# Nanobody substitutions at the surface of an SMP domain-containing protein

An arginine on a loop stands out at this site, a long, charged side chain near a helix rich in alanine. The target is an SMP domain-containing protein from Pentapetalae, possibly a single domain of it, and the binder is a nanobody (VHH). All structures and effects on binding reported here come from calculation rather than experiment.

Target: MSQEQPQRPQANQFPEATENHASDPGLVLDKNAITIGEALETSALTRAGDKPLDQSDAAAIQAAEMRATGKNQTEPGGLGAMAQSAATRNTRTMPLQKTTLADVVSGAREKLGADKAVTREDAERVIGAELRNKDDMKTTPGGVAGSMAAAATLNQKTKSG

Starting nanobody: QVQLVESGGGLVQSGDSLRLSCTASGRVFEIADMGWYRQAPGKRRELVADIIGDFLINYADSVKGRFTISRDNTKDTVYLQMNSLKPEDTAVYYCNANPFLTFVEYWGKGTQVTVSS

Predicted complex (target, then binder):
């Protein structure tokens, strides 16, 4: 993978970034750029994480997985498939027994088949997926799209600053 | 550690405008997510608007088209332009900042907005 995305938006929590090369030991570039897996795990820790996972969450998680792996479909048995299964099952599950967003995205860094720093484009794709599945056309505060947007913002600021 | 300093509230008449501002100070890390919530007497605190970076903005349905959130990233200041105010907008308005990795929400002390008929 010779191309690293240099425009990682930021501040949103960050670590390691660089792009460019990257590799001068004194530069600590950013070694802390936030990855897609880390952003997903962050949504588990907000109040949105305690809510039942719905179709908009599943769509956002599927989009995030595809951005992380670079593929145009989700992985069998992967995080996106788990999220879709949970969203579908939740439509027939009693309220107190529903699977939450946190249940699915905790440990996302380990559940993704590949990972990468969040870019603005990644966040925009995840936001779009969440919005297309929301009747009110709003992202959920602290949810998947919001966490991706925050990660992208932080990655971008770290790089510019 | 982070302190949010709000200004701009007051008493106005229906149809008037107000602009709230909130500046984060004392911080040692970037804040991606800032926004405004409000709480009217006897009601739960509700989101009014939030903004993440310069590209993800959400509004409550009751304020869409009348309120505009914006942000000056160079100063970590968020603004809420409140046009066409109505009596039901009367509430204490709170600035909120949510630094991504800390998961500690920071809140301002709130500023009263009162809209008379």
């Amino acid at each position: 993978m010779s191309q690293e995305q240099p425009q990682r938006p930021q501040a949103n929590q960050f670590p390691e970034a660089t792009e460019n090369h990257a590799s001068d030991p004194g530069l600590v570039l950013d070694k802390n750029a936030i990855t897609i897996g880390e952003a997903l795990e962050t949504s588990a820790l907000t109040r949105a994480g305690d809510k039942p996972l719905d179709q908009s969450d599943a769509a956002a998680i599927q989009a995030a997985e595809m951005r992380a792996t670079g593929k145009n479909q989700t992985e069998p048995g992967g995080l996106g498939a788990m999220a879709q299964s949970a969203a579908t099952r939740n439509t027939r599950t009693m309220p107190l027994q529903k699977t939450t967003l946190a249940d699915v995205v905790s440990g996302a860094r380990e559940k993704l088949g590949a990972d990468k720093a969040v870019t603005r484009e990644d966040a925009e794709r995840v936001i779009g997926a969440e919005l297309r599945n929301k009747d009110d056309m709003k992202t959920t505060p602290g949810g998947v799209a919001g966490s991706m947007a925050a990660a992208a913002t932080l990655n971008q600021k770290t790089k510019s600053g | 550690q982070v302190q949010l300093v709000e200004s701009g509230g007051g008493l106005v008449q229906s149809g008037d405008s107000l602009r709230l501002s909130c500046t984060a100070s004392g911080r040692v890390f970037e804040i991606a997510d800032m926004g405004w919530y409000r709480q009217a007497p006897g009601k739960r605190r509700e989101l009014v608007a939030d903004i993440i970076g310069d590209f993800l903005i959400n509004y409550a349905d009751s304020v869409k088209g009348r309120f505009t959130i914006s942000r000056d990233n160079t100063k970590d200041t968020v603004y809420l332009q409140m046009n066409s105010l109505k009596p039901e907008d009367t509430a204490v308005y709170y600035c909120n900042a949510n630094p991504f990795l800390t998961f500690v929400e920071y809140w301002g002390k709130g500023t009263q907005v009162t809209v008379s008929s």

Numbering is sequential along each chain and follows no antibody scheme. Each round alters the running best, initially the starting nanobody, and is compared with it.

## Round 1: G53Q

Binder G53, in CDR2, only grazes target T153. With glutamine here, predicted binding is much weaker, and the substitution is dropped. The variant has no reliable pose. Glycine may be needed for its small size or for the backbone angles it allows.

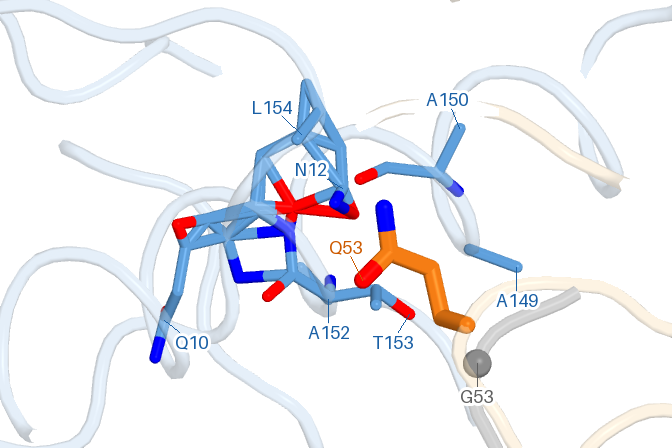
G53Q, laid onto the earlier pose near target A149, A150 and T153, with the old side chain gray, the new one orange and target residues blue. In every panel, a dashed line is a polar contact in that particular model; the text counts only contacts that most of the models share.

## Round 2: I52L

Binder I52, also in CDR2, rests against target G146, A149 and A150. Leucine is strongly disfavored by the calculation, so isoleucine stays. No dependable placement emerges. The two side chains are equal in size, which suggests that leucine's different branching fits this surface poorly.

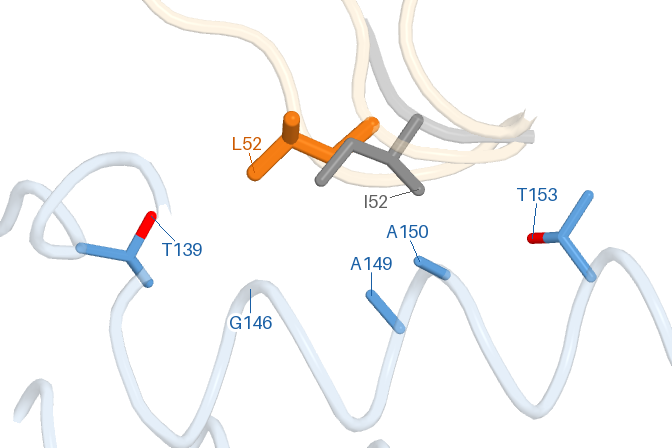
I52L beside target G146, A149 and A150.

## Round 3: V28T and I57T

Neither binder V28 in CDR1 nor I57 in CDR2 makes lasting contact with the target. The double substitution ranks better and becomes the running best.

The pose shifts, and T28 forms a backbone hydrogen bond to target K157, while T57 remains out of contact. Binder E30 loses its salt bridge to K157, and binder L101 replaces F103 against target T42. The new bond may help, but neither substitution can be credited alone.

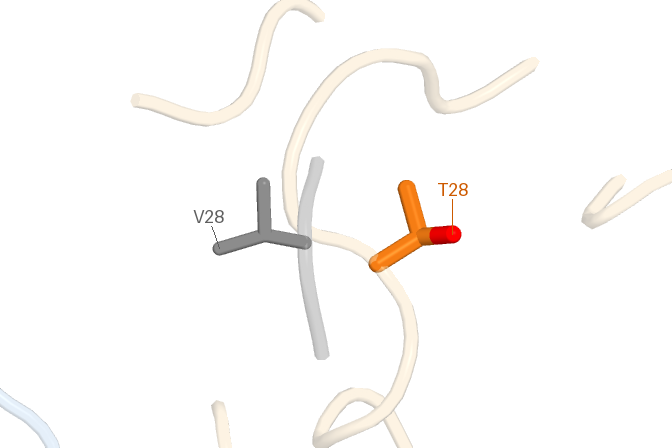
V28T, with the old binder laid onto the new pose and no target residue near enough to draw.

## Round 4: D33G

Binder D33, in CDR1, has no stable partner on the target. The modelled interaction gets stronger with glycine, which is carried forward. The pose moves, but G33 also stays out of contact, so the contacts do not explain the gain. Removing a charge or freeing the loop might act indirectly.

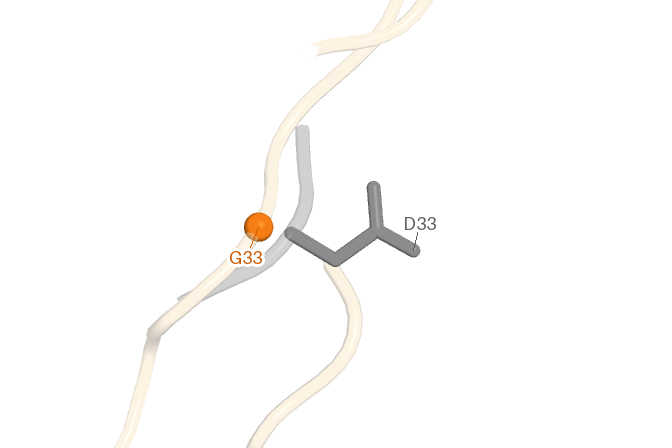
D33G, with no target residue within drawing range.

## Round 5: I52V

Valine shortens binder I52, which lies on target G146, A149 and A150. Predicted binding is essentially unchanged, and the running best stands. V52 keeps the two alanines but loses G146, and binder F100 loses target S147. Valine shares isoleucine's branching next to the backbone, which may explain why it is tolerated where leucine is not.

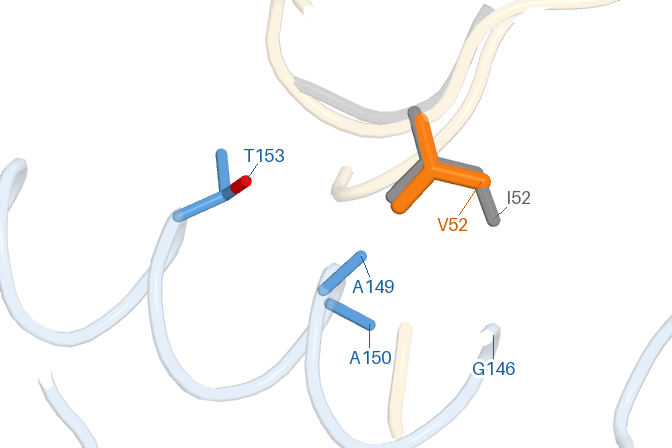
I52V near target G146, A149 and A150.

## Round 6: G53A

This substitution adds a methyl group to binder G53, which brushes target T153. The variant ranks far worse and is discarded. It has no trustworthy pose. Since even alanine is poorly tolerated, the loop probably needs glycine's flexibility or has no room for a side chain.

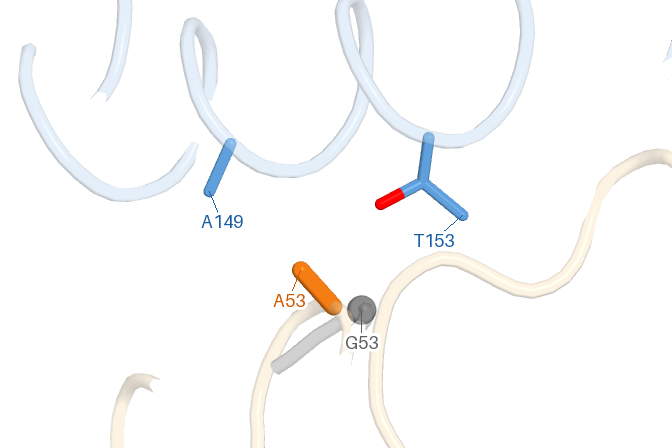
G53A beside target A149 and T153.

## Round 7: F29M and L56T

Binder F29, in CDR1, lightly touches target L154 and K157, while L56, in CDR2, packs against target I127 and A149. This variant is expected to be a much weaker binder and is set aside. Its placement is uncertain. Threonine may cover the nonpolar patch poorly, or methionine may unsettle CDR1; the effects cannot be separated.

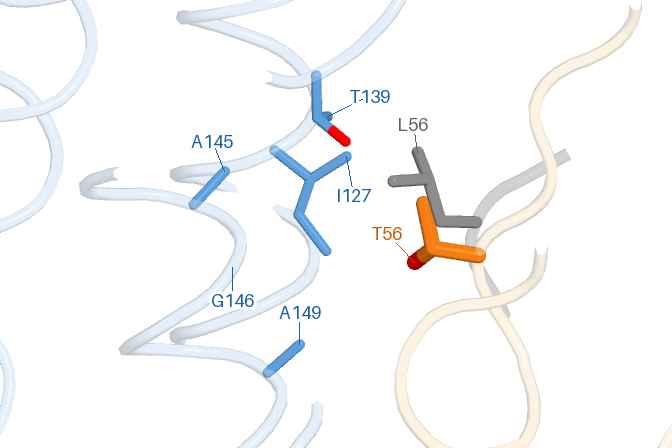
L56T among target I127, T139, A145 and A149.

## Round 8: D54Y and V104T

Binder D54, in CDR2, forms a salt bridge with target R120, and V104, in CDR3, has no regular contact. The calculation strongly disfavors the pair, and neither is kept. No reliable pose is found. Replacing a small acid with a bulky neutral ring is a plausible cause, though V104T may contribute.

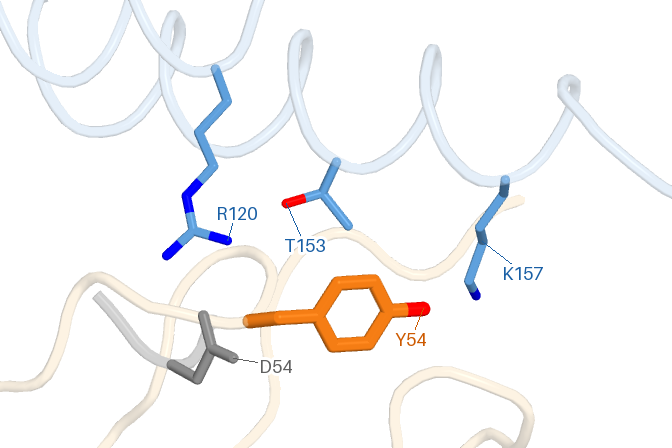
D54Y near target R120, T153 and K157.

## Round 9: G53Q

Glutamine again replaces binder G53 at its faint contact with target T153, now in a design carrying V28T, I57T and D33G. The modelled interaction gets much weaker, so glycine remains. The pose is once more unresolved, suggesting that the earlier changes do not relieve the constraint here.

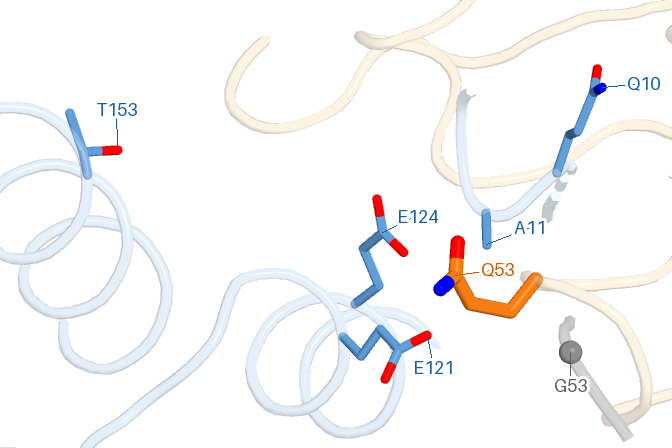
G53Q with target E121, E124 and T153.

## Round 10: F100I and L101R

In CDR3, binder F100 packs against target I34, T42, S147, A150, A151 and L154, while L101 skims target N12 and T42. Together the substitutions rank far worse and are rejected.

I100 retains only A150, A151 and L154, and R101 lies against I34. The phenylalanine ring probably bridges parts of the target that isoleucine cannot span, although the added charge could also matter.

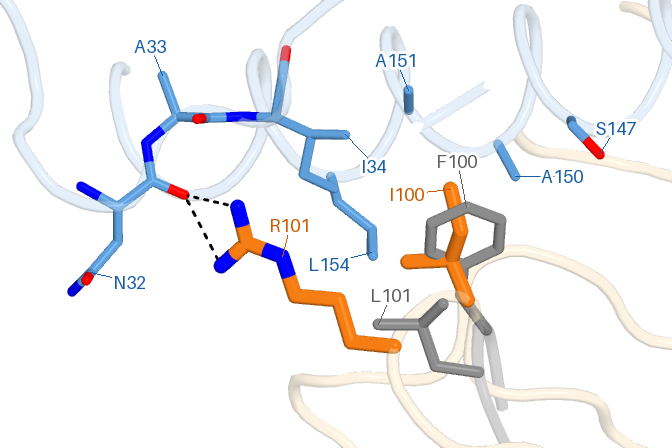
F100I and L101R beside target I34, A150, A151 and L154.

## Round 11: F55L

Binder F55, in CDR2, sits against target R120, A123, I127 and A149. Predicted binding is weaker with leucine, and phenylalanine is retained.

L55 keeps R120 and A149 but trades A123 and I127 for target E124, while binder L56 gains target T139. A flat ring likely suits both the arginine and the neighboring nonpolar surface better than a smaller aliphatic group does.

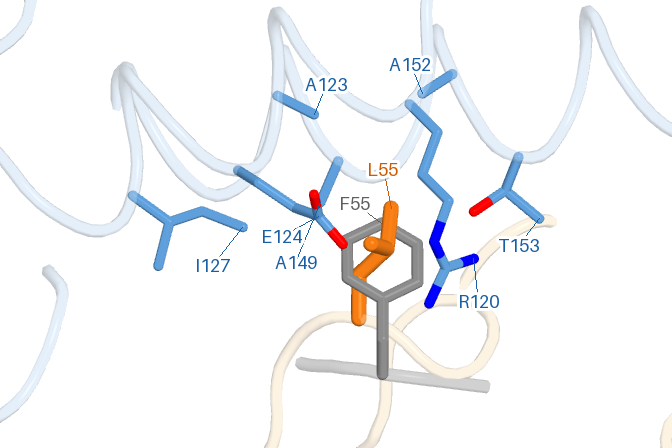
F55L among target R120, A123, E124, I127 and A149.

## Round 12: A32V and T102V

Binder A32, in CDR1, contacts target A150 and L154, whereas T102, in CDR3, has no consistent partner. The pair is disfavored by the calculation and goes no further.

V32 touches the same residues, and V102 gains none. In the shifted pose, binder T28 loses its bond to target K157, while binder E30 bridges to K157 and packs on target L154. Binder N58 adds a hydrogen bond to the backbone of target T139. These exchanges do not clearly account for the decline.

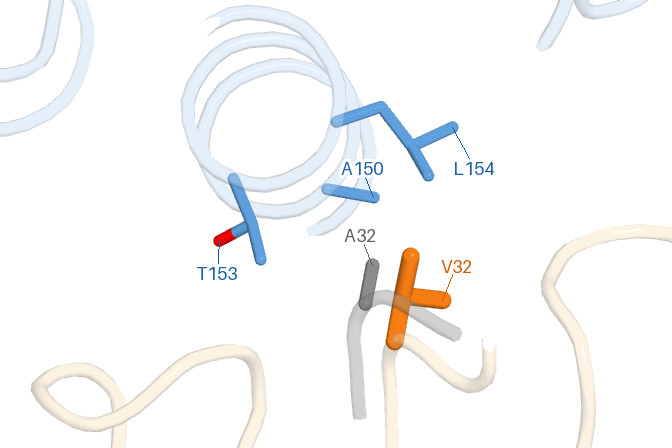
A32V facing target A150, T153 and L154.

## Round 13: E30V and F55W

Binder E30 has only a glancing contact with target L154, and F55 lies on target R120, A123, I127 and A149. The resulting design is expected to bind much more weakly, leaving the running best in place.

V30 packs against target L154 and K157, and W55 keeps the old contacts except A123. The pose changes, and binder T28 and I31 lose their backbone hydrogen bonds to K157. The larger ring, the lost acid or both could be responsible.

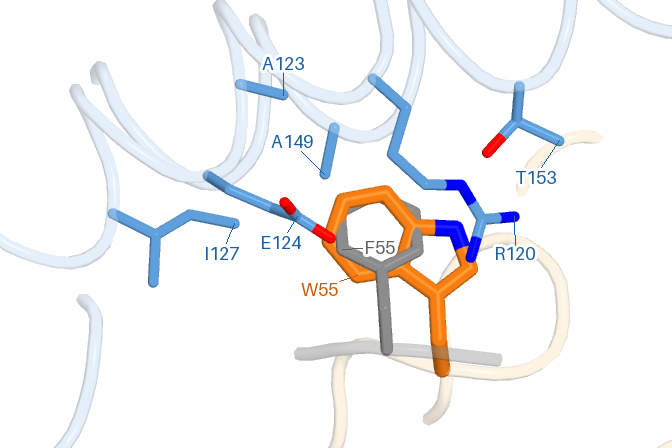
F55W beside target R120, A123, I127 and A149.

## Round 14: T28Q and V104T

Binder T28 makes a backbone hydrogen bond to target K157, and V104 has no settled contact. The modelled interaction gets weaker, and both substitutions are dropped.

Neither new residue engages the target steadily. As the pose shifts, binder I31 also loses its bond to K157, and A32 leaves target A150 and L154. Binder E30 gains L154 packing and a K157 salt bridge, and D54 gains a backbone hydrogen bond to target T153. Rearranged CDR1 contacts may underlie the loss. Because a pose survives with V104T here, D54Y is the likelier disruptor in round 8.

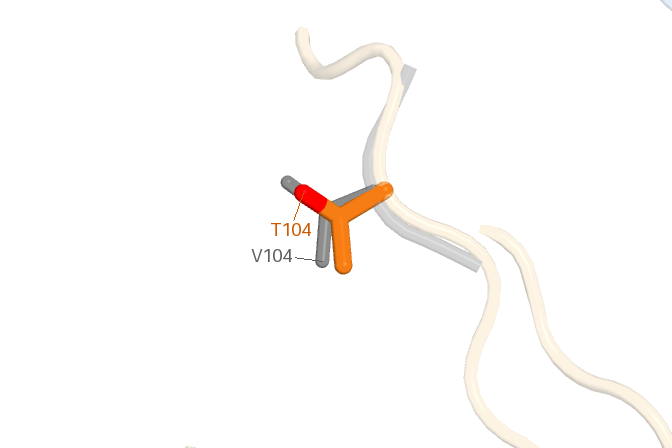
V104T, with the old binder laid onto the new pose and no target residue close enough to show.

## Round 15: D54Q

Glutamine replaces binder D54, the salt-bridge partner of target R120. On its own this substitution ranks far worse, so aspartate stays. The variant cannot be placed with confidence. Like tyrosine, glutamine is neutral and larger, suggesting that charge, short length or both matter here.

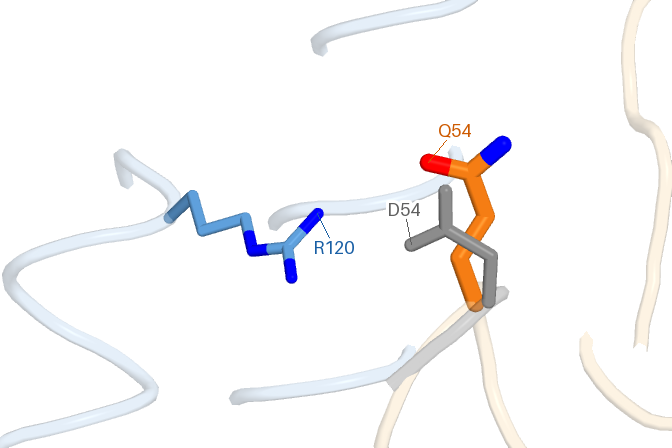
D54Q, laid onto the earlier pose next to target R120.

## Round 16: I52F

An aromatic ring replaces binder I52 over target G146, A149 and A150. The calculation favors this change, and the variant becomes the running best.

F52 keeps G146 and exchanges the alanines for target P141 and G142. With the shift in pose, binder D54 hydrogen-bonds to target T153 through backbone and side chain, and E30 packs on target L154. Binder T28 and I31 lose their bonds to target K157, and A32 loses A150. Proline and glycine offer an exposed surface on which a ring can lie, probably beyond the reach of isoleucine, valine or leucine.

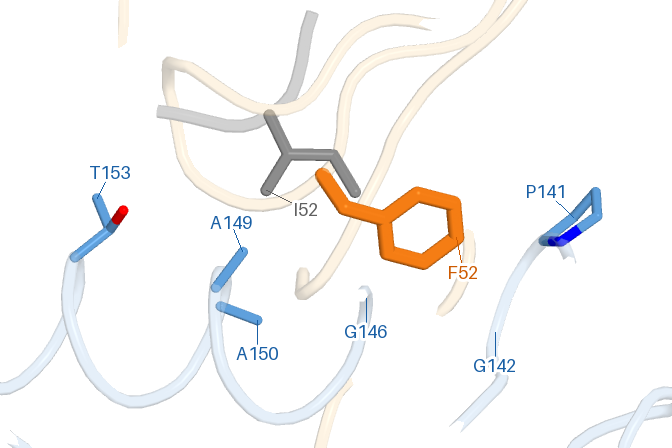
I52F with target P141, G142, G146, A149 and A150.

## Round 17: F52I and E105D

Binder F52 covers target P141, G142 and G146, while E105, in CDR3, packs against target R47 and forms a salt bridge with it. Predicted binding is weaker after these substitutions, and neither is adopted.

I52 returns to G146, A149 and A150, and the other contact changes of round 16 reverse. D105 makes no lasting contact, perhaps because it is too short to reach R47. Undoing I52F could explain the decline by itself, so the cost of E105D is unknown.

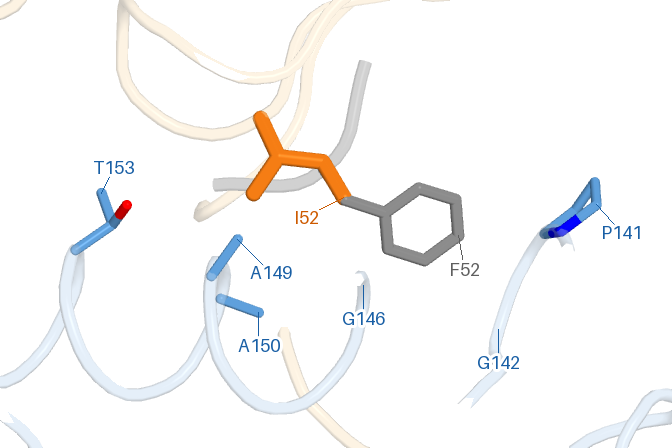
F52I near target P141, G142, G146, A149 and A150.

## The resulting design

The best design overall is that of round 16, carrying V28T, D33G, I52F and I57T. It ranks far better than the starting nanobody, and its interface is predicted with confidence.

Final nanobody: QVQLVESGGGLVQSGDSLRLSCTASGRTFEIAGMGWYRQAPGKRRELVADIFGDFLTNYADSVKGRFTISRDNTKDTVYLQMNSLKPEDTAVYYCNANPFLTFVEYWGKGTQVTVSS

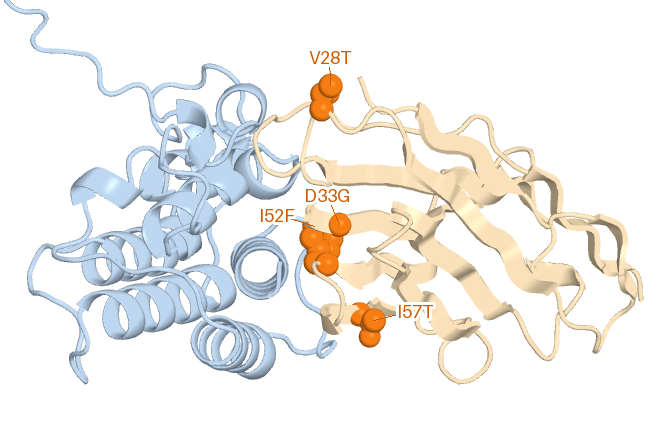
The final complex, with the target pale blue, the binder pale orange and side chains that differ from the start as orange spheres.

## What the predictions favor

The predictions favor phenylalanine at three binder positions: F52 on target P141, G142 and G146; F55 on target R120, I127 and A149; and F100 on target I34, T42, A150, A151 and L154. Binder L56 extends the nonpolar contact over target I127 and A149. Support for F100 and L56 rests on contacts and paired substitutions only.

Within CDR2, the calculation prefers glycine at 53 and aspartate at 54. In the final model D54 bonds to target T153 rather than R120, so its value may go beyond the salt bridge. Other polar contacts join binder Y37 and E105 to target R47, Y59 and D61 to target K138, and N58 to target T139, though none is tested alone. Bonds to target K157 appear dispensable.

The changes to avoid, according to these predictions, are a side chain at binder position 53, a larger neutral residue at 54, and leucine at 52 or 55.